A glutamine in a loop just beyond a helix is the most distinctive residue of this site on the helix-hairpin-helix domain-containing protein from Dysosmobacter sp. In the starting antibody Fv, the heavy chain held it through both backbone and side-chain hydrogen bonds, while the light chain lay against two helices nearby. All structures and binding effects described here are model predictions, and experiments might show otherwise.

Target sequence: MGKRIAAVMEALGIRQVSDLVGRDPEELYRQECLLKGFQEDRCALYVWRTAVYYAEHPEPEAEKLKWWHWKDRPYPPAKEGEQP

Starting design, numbered sequentially along each chain: VH: EVKLLESGPGLVQPSQTLSLTCTVSGFSLTNYLVSWVRQPPGKGLEWIAAIWSDGDTYYNSALKSRLSINRDTSKSQVFLKMNSLQTEDTAIYFCTRGGGGSPLYYWGPGTMVTVSS VL: DIQMTQSPPSLSASLGDKVTITCQASQDILLVLAWYQQKPGKAPRQLIRYASRLALGTPSRFSGSGSGRDFSFSISNVASEDIASYYCLQIFSDLTFGAGTKLEIK

The two are predicted to dock like this:
């Protein structure tokens, strides 16, 4: 994680895990890409989903801490009328 | 060397559709965000639309109903269409690319579009 | 939609002055704000990113500060090459420019 990533996290107001509570991973990914000036690999989005899940769950499930769990699964989970 | 060059019709009539092309060189459209920004004469800047490296599109919500952004990655071109032109759409239209820690880092010279009957 | 209120719309300064431009966002945008300079007849250029960090090639007499909803941009020791319009840009949601501030040297 280089200086550029640390500056982006600071710009997004993220200094500790509790700052992720209530954040939208899709928005964080979009904002990261805009701040950097290029689009990150989609894996970065899956990592954001993992990080926000972790921050919001005091006793997280081990499977859900793996970023690839979130490859085809949004966080938070899909609402009524959206894909599961 | 990164370059962006806008081209368009110059003069169009109200109610017609604007078609603009941004031709890029020095990079692949599949790697960078490209945006359109306009500036009415003597006035400020307004972001219009963007197309991401994966082809996802974003539009200024106030203009979204009249806009379409597309691209041809094999020809290194990004296209902007704006329907239902009005005189208020008269502006210089810039094409931009992200980089350097900015979504709007490299800029073309812009192309003037005048909407007049 | 996030609105950016930029003040003042114009400034007249003497060489060597310090000038300050402000932007206020209609909602909290954290530090997700940049400042752009546009010289007459030219495309804009980013001077400051992330509210306070100088972009590559930005002279140190330029500075930015603020967070949340209230942001400031300053030029110390104003020079003739600083004749330009200046814009804030929020990139938190959509991209919204402030209305701009035209700087003239008297």
């Amino acid at each position: 994680m280089g200086k550029r990533i640390a500056a982006v996290m600071e710009a997004l107001g993220i200094r500790q895990v509790s700052d992720l509570v209530g954040r939208d991973p899709e928005e964080l990914y979009r904002q990261e890409c805009l701040l950097k000036g290029f689009q990150e690999d989609r894996c970065a989005l899956y990592v954001w989903r993992t990080a926000v899940y972790y921050a919001e769950h005091p006793e997280p499930e081990a499977e859900k801490l793996k970023w690839w769990h979130w490859k085809d699964r949004p966080y938070p989970p899909a609402k009524e009328g959206e894909q599961p | 060397e990164v370059k962006l060059l806008e081209s368009g019709p110059g003069l169009v009539q109200p109610s017609q559709t604007l078609s603009l092309t941004c031709t890029v060189s020095g990079f692949s459209l599949t790697n960078y965000l490209v945006s359109w920004v306009r500036q009415p004469p003597g006035k400020g800047l307004e972001w219009i639309a963007a197309i991401w490296s994966d082809g996802d599109t974003y539009y200024n919500s106030a203009l979204k109903s009249r806009l379409s952004i597309n691209r041809d990655t094999s020809k290194s071109q990004v296209f902007l269409k704006m329907n239902s032109l009005q005189t208020e759409d008269t502006a210089i239209y810039f094409c931009t690319r992200g980089g350097g820690g900015s979504p709007l880092y490299y800029w073309g010279p812009g192309t003037m579009v005048t909407v007049s009957s | 939609d996030i609105q950016m209120t930029q003040s003042p719309p114009s400034l007249s300064a003497s060489l060597g002055d310090k000038v300050t431009i402000t932007c206020q966002a209609s909602q909290d945008i954290l530090l997700v704000l940049a400042w752009y300079q546009q010289k007459p007849g030219k495309a804009p250029r980013q001077l400051i990113r992330y509210a306070s960090r100088l972009a590559l090639g930005t002279p140190s007499r330029f500075s930015g500060s603020g967070s949340g909803r209230d942001f400031s941009f300053s030029i110390s020791n104003v020079a003739s090459e600083d004749i330009a319009s200046y814009y804030c840009l929020q990139i938190f949601s959509d991209l919204t420019f402030g209305a701009g501030t035209k700087l003239e040297i008297k």

The first candidate, light-chain L31I, was predicted to be strongly deleterious. In CDR-L1, the leucine had rested against target E10 and A11 and shared a backbone hydrogen bond with A11. With isoleucine, the complex could not be modelled reliably. Branching next to the backbone may have hindered this close approach to the helix.

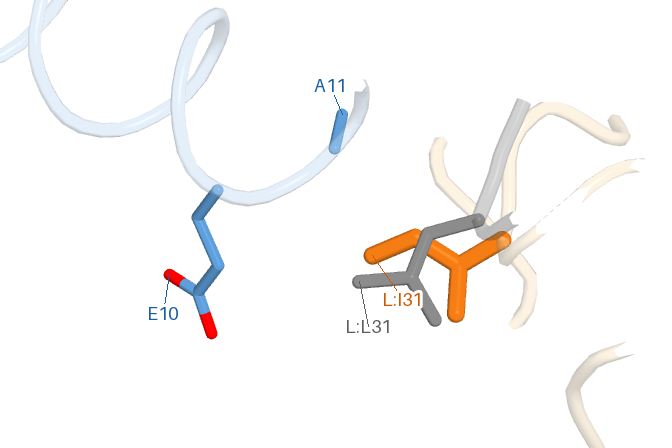
Light-chain L31I beside target E10 and A11, with the old side chain gray, the new one orange and target residues blue. These views use one predicted model apiece and draw its polar contacts as dashes; the text follows the consensus of the predictions, so the two can differ.

Heavy-chain W52Y was computed to be highly unfavorable. This CDR-H2 tryptophan had covered target C33, L34 and Q39, and tyrosine gave no dependable binding mode. A single ring probably could not span both the helix and the adjoining loop.

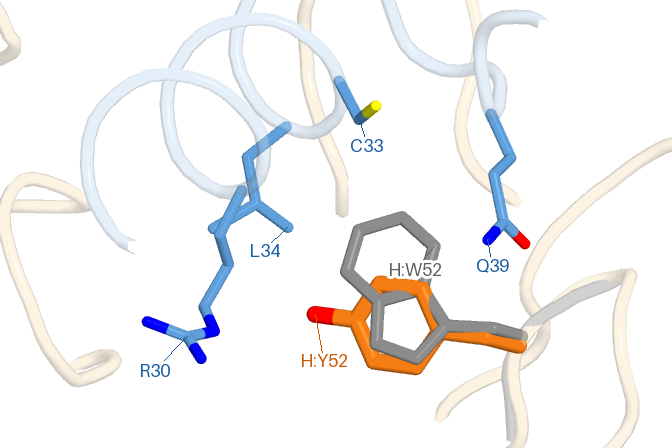
Heavy-chain W52Y laid onto the earlier design's pose, with target R30, C33, L34 and Q39.

Light-chain I91N was predicted to be severely damaging. The CDR-L3 isoleucine had sat against target L34 and L35, and with asparagine the antibody's placement became uncertain. An amide would be costly to bury against two leucines, which offer no side-chain hydrogen bonds in return.

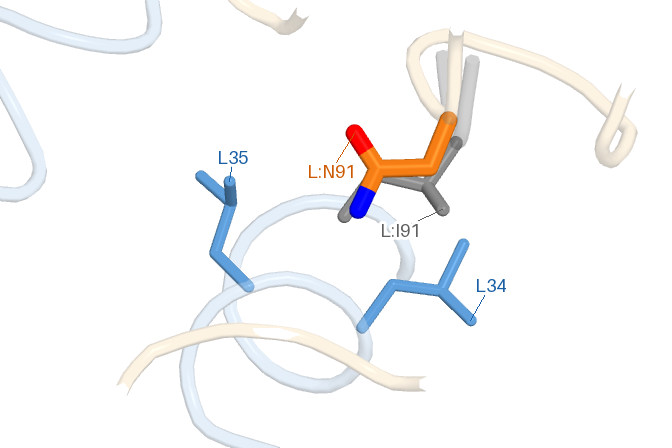
Light-chain I91N with target L34 and L35.

Heavy-chain Y58F, in CDR-H2, was predicted to be beneficial and became the best design so far. The tyrosine had leaned on target R30 and hydrogen bonded to it, whereas phenylalanine only grazed target R30 and L34. Meanwhile, the backbone of light-chain S93 gained a hydrogen bond to that arginine. The hydroxyl was evidently dispensable, although these contacts do not fully explain the gain.

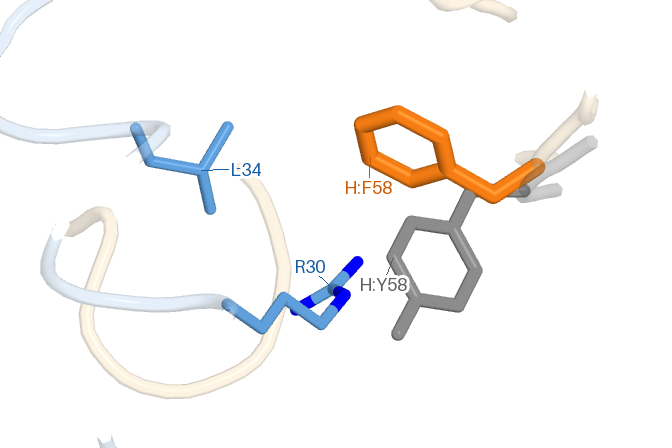
Heavy-chain Y58F with target R30 and L34.

The next candidate combined heavy-chain D54K with light-chain D94N and was computed to be unfavorable. In CDR-H2, lysine kept the packing and backbone hydrogen bond to target Q39 but lost the aspartate's side-chain bond. In CDR-L3, asparagine brushed target R30 as aspartate had, and the bond from light-chain S93 disappeared. Loosening the hold on the glutamine is a plausible cause, but neither change was tested alone.

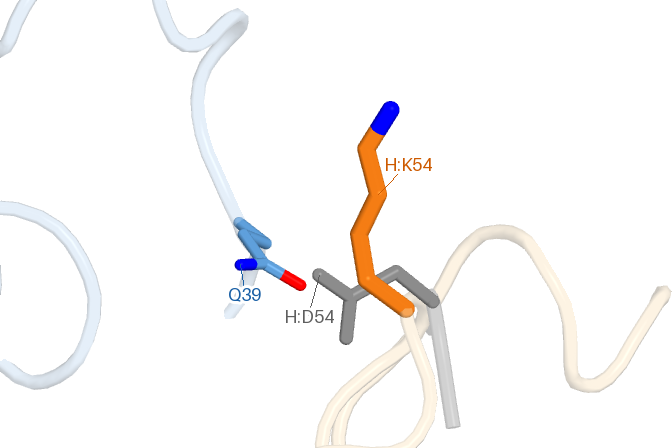
Heavy-chain D54K with target Q39.

Light-chain Y50F and S93G together were predicted to be strongly deleterious. The CDR-L2 tyrosine had lain against target A7, A11 and L35, with a hydrogen bond to the L35 backbone, while the CDR-L3 serine had bonded to target R30 through its own backbone. No credible pose emerged for the pair. Phenylalanine lacks the bonding hydroxyl and glycine can make a loop more flexible, so either may have contributed.

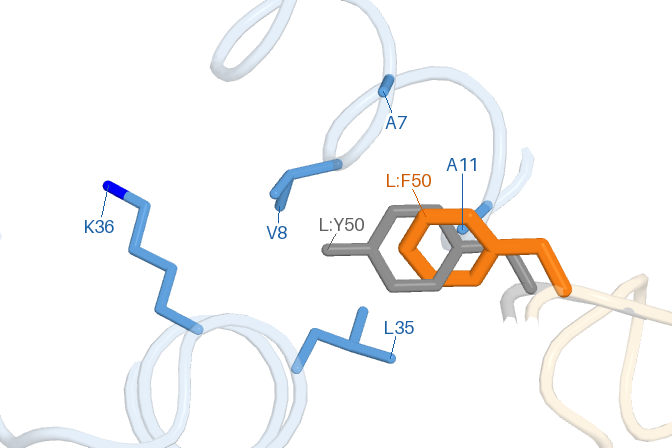
Light-chain Y50F with target A7, V8, A11, L35 and K36.

For heavy-chain S102T, the computed effect was highly unfavorable. This CDR-H3 serine had made only glancing contact with target L34, L35, K36 and G37, yet threonine left the complex without a reliable arrangement. Such light contacts hardly explain the loss, though an added methyl group might have crowded the loop or altered its shape.

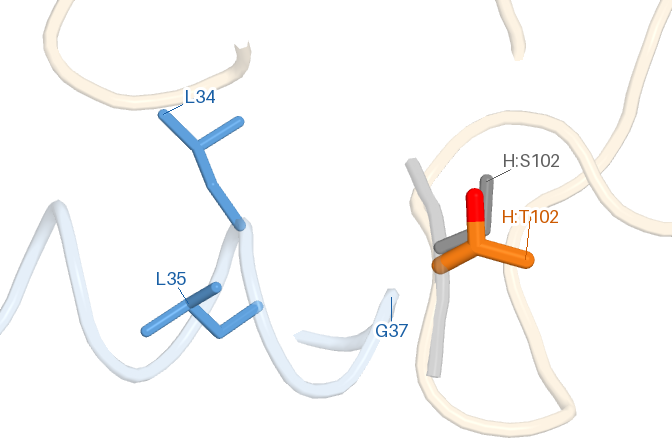
Heavy-chain S102T with target L34, L35 and G37.

Pairing heavy-chain L33W with light-chain R53F was predicted to be severely damaging. The CDR-H1 leucine had skimmed target L34 and G37, and the CDR-L2 arginine had rested on target A7 and formed a salt bridge with target E10. The resulting pose was too uncertain to interpret. Tryptophan may have been too bulky, and phenylalanine could not pair with the glutamate, but their effects could not be separated.

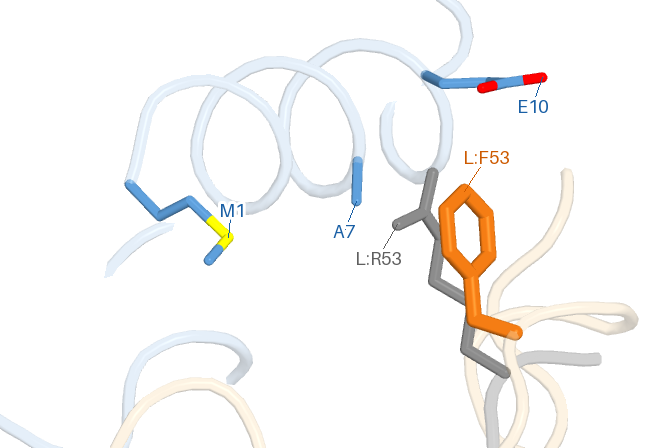
Light-chain R53F with target M1, A7 and E10.

Heavy-chain D54Y with heavy-chain S102K was computed to be strongly unfavorable. The aspartate had bonded twice to target Q39, and the serine had lain at the edge of target L34 through G37. With both replaced, no well-defined complex was obtained. Each new side chain was much larger, so crowding at either position, or the loss of the aspartate's side-chain bond, could have been responsible.

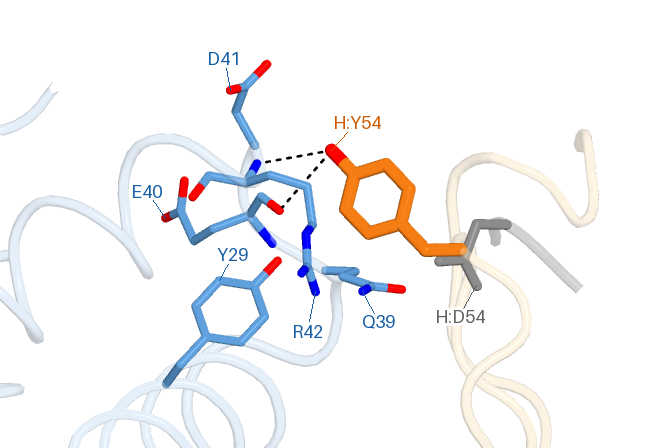
Heavy-chain D54Y with target Y29, Q39, E40, D41 and R42.

Light-chain L30Y was predicted to be advantageous and was carried forward alongside heavy-chain F58. The CDR-L1 leucine had contacted only target L12, while tyrosine also reached target G13 and R23. A flat ring can lie close over a glycine and along an arginine side chain, and this wider coverage probably accounted for the gain. It came even though light-chain S93 lost its hydrogen bond to target R30.

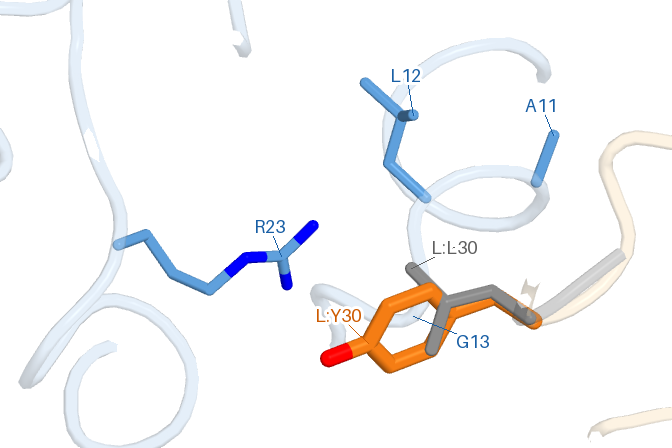
Light-chain L30Y with target A11, L12, G13 and R23.

The combination of heavy-chain G101Q and light-chain I91F was predicted to be neutral, leaving the best design so far in place. In CDR-H3, glutamine made a backbone hydrogen bond with target K36, which the glycine in that design had only brushed. Phenylalanine rested on target L35 as isoleucine had. Heavy-chain G100 and L33 gained backbone bonds to target K36 and G37, respectively, with L33 also packing against G37. However, heavy-chain P103 lost its packing against target L34, and light-chain F92 its bond to target Q31. These gains and losses apparently cancelled.

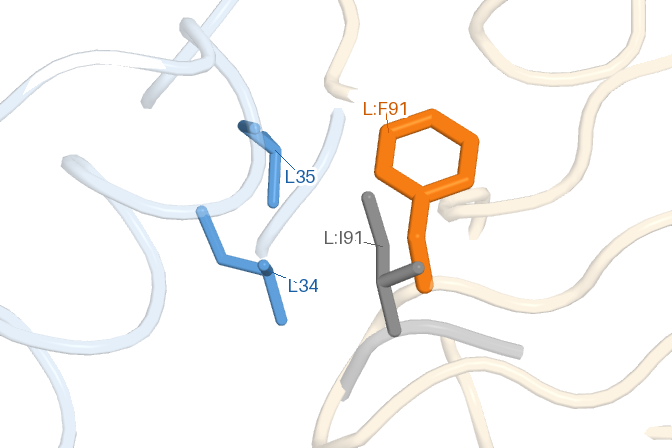
Light-chain I91F with target L34 and L35.

Heavy-chain F58N together with light-chain Y30F was predicted to be deleterious. The heavy-chain phenylalanine had by then settled against target L34, whereas asparagine made no lasting contact. In the light chain, phenylalanine kept the tyrosine's contacts with target L12, G13 and R23. A backbone bond also formed between heavy-chain G99 and target G37. Loss of the heavy-chain ring seemed the likelier cause, although a role for the light-chain hydroxyl could not be excluded.

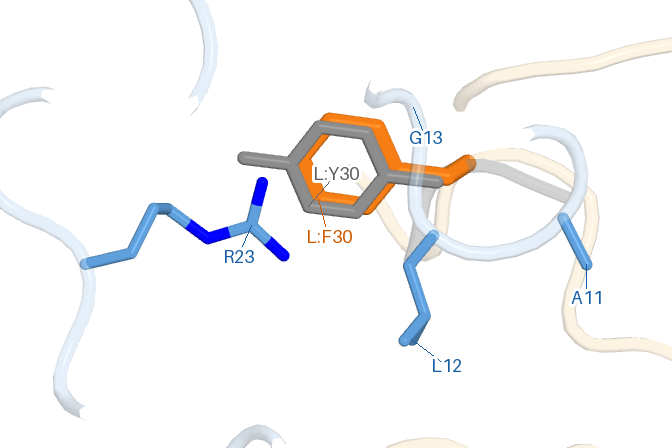
Light-chain Y30F with target A11, L12, G13 and R23.

Heavy-chain W52H was computed to be highly unfavorable. Tryptophan had spanned target C33, L34 and Q39, and histidine, like tyrosine before it, yielded no trustworthy pose. Both results suggested that this surface needed the breadth of the double ring, and that aromatic character alone was insufficient.

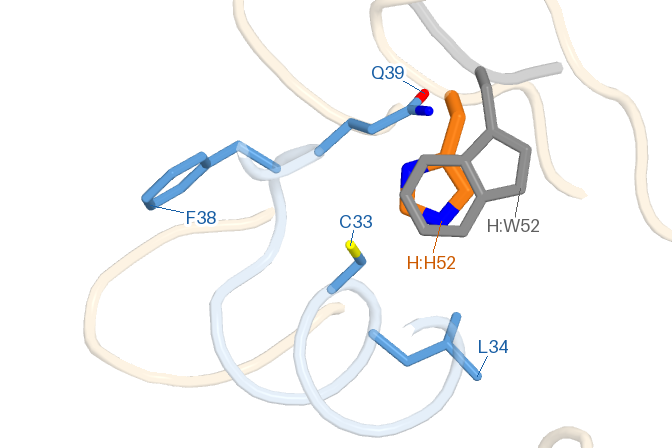
Heavy-chain W52H with target C33, L34, F38 and Q39.

Heavy-chain S102V was predicted to be damaging. Valine made the same faint contacts with target L34 through G37 as serine, so the contacts offered no explanation. Threonine had fared worse still in an earlier background despite keeping a hydroxyl, which suggested that size or branching, common to both replacements, was the difficulty.

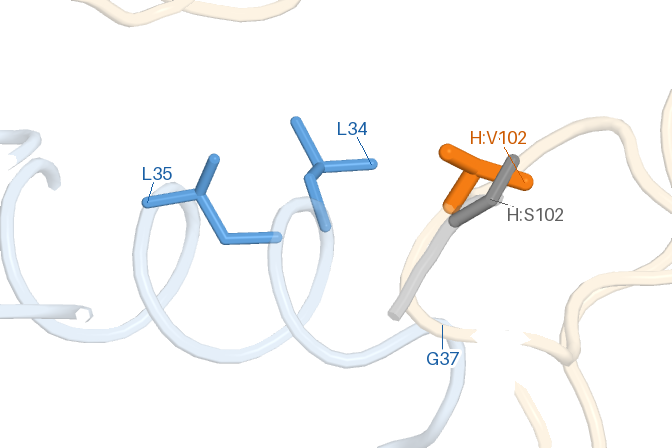
Heavy-chain S102V with target L34, L35 and G37.

Heavy-chain L33I with light-chain V32A was computed to be favorable, and both changes were kept. Where leucine had skimmed target L34 and G37, isoleucine lay against target F38. In CDR-L1, alanine gave up the valine's packing on target L35 and only grazed A11 and L35. Heavy-chain W52 extended its contact to target R30, while light-chain F92 lost its bond to target Q31. The new nonpolar contact may have helped, or the smaller alanine may have let the antibody settle differently, but neither change could be credited alone.

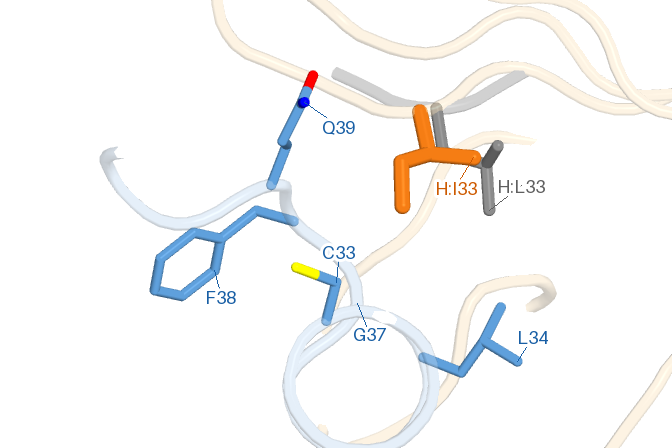
Heavy-chain L33I with target C33, L34, G37, F38 and Q39.

The best design overall carried heavy-chain L33I and Y58F with light-chain L30Y and V32A. It was predicted to bind far better than the starting design, with a confidently modelled interface.

Final design: VH: EVKLLESGPGLVQPSQTLSLTCTVSGFSLTNYIVSWVRQPPGKGLEWIAAIWSDGDTFYNSALKSRLSINRDTSKSQVFLKMNSLQTEDTAIYFCTRGGGGSPLYYWGPGTMVTVSS VL: DIQMTQSPPSLSASLGDKVTITCQASQDIYLALAWYQQKPGKAPRQLIRYASRLALGTPSRFSGSGSGRDFSFSISNVASEDIASYYCLQIFSDLTFGAGTKLEIK

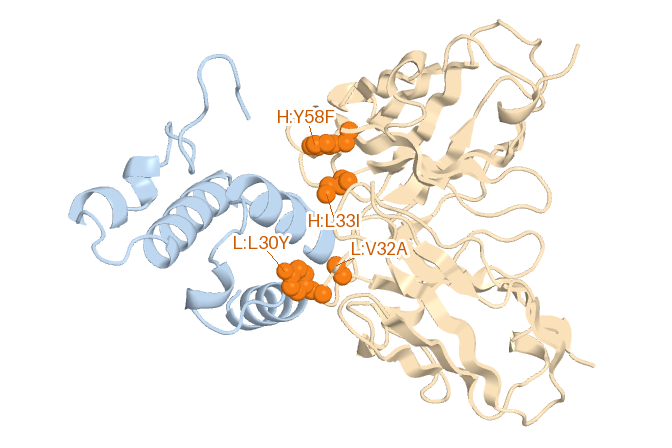
The final complex, with the target pale blue, the antibody pale orange and side chains that differ from the start as orange spheres.

Taken together, the predictions favored a binder that covered target L34 and L35 with nonpolar groups and made hydrogen bonds beside them. In the heavy chain, this meant the broad ring of W52 across target R30, C33, L34 and Q39, with P103 against L34 and the short polar S53 and D54 bonded to Q39. Phenylalanine was preferred to tyrosine at heavy-chain 58, beside target R30, and isoleucine at heavy-chain 33, against target F38, was favored together with alanine at light-chain 32.

In the light chain, the predictions favored tyrosine at 30 over target L12, G13 and R23, leucine at 31 against target E10 and A11, and a hydrophobic residue at 91 against target L35. The hydrogen bond from light-chain Y50 to the target L35 backbone and the salt bridge from light-chain R53 to target E10 appeared worth keeping, although both residues were changed only in pairs. The predictions argued against smaller rings at heavy-chain 52, a polar amide at light-chain 91, branching next to the backbone at light-chain 31, and side chains larger than serine at heavy-chain 102.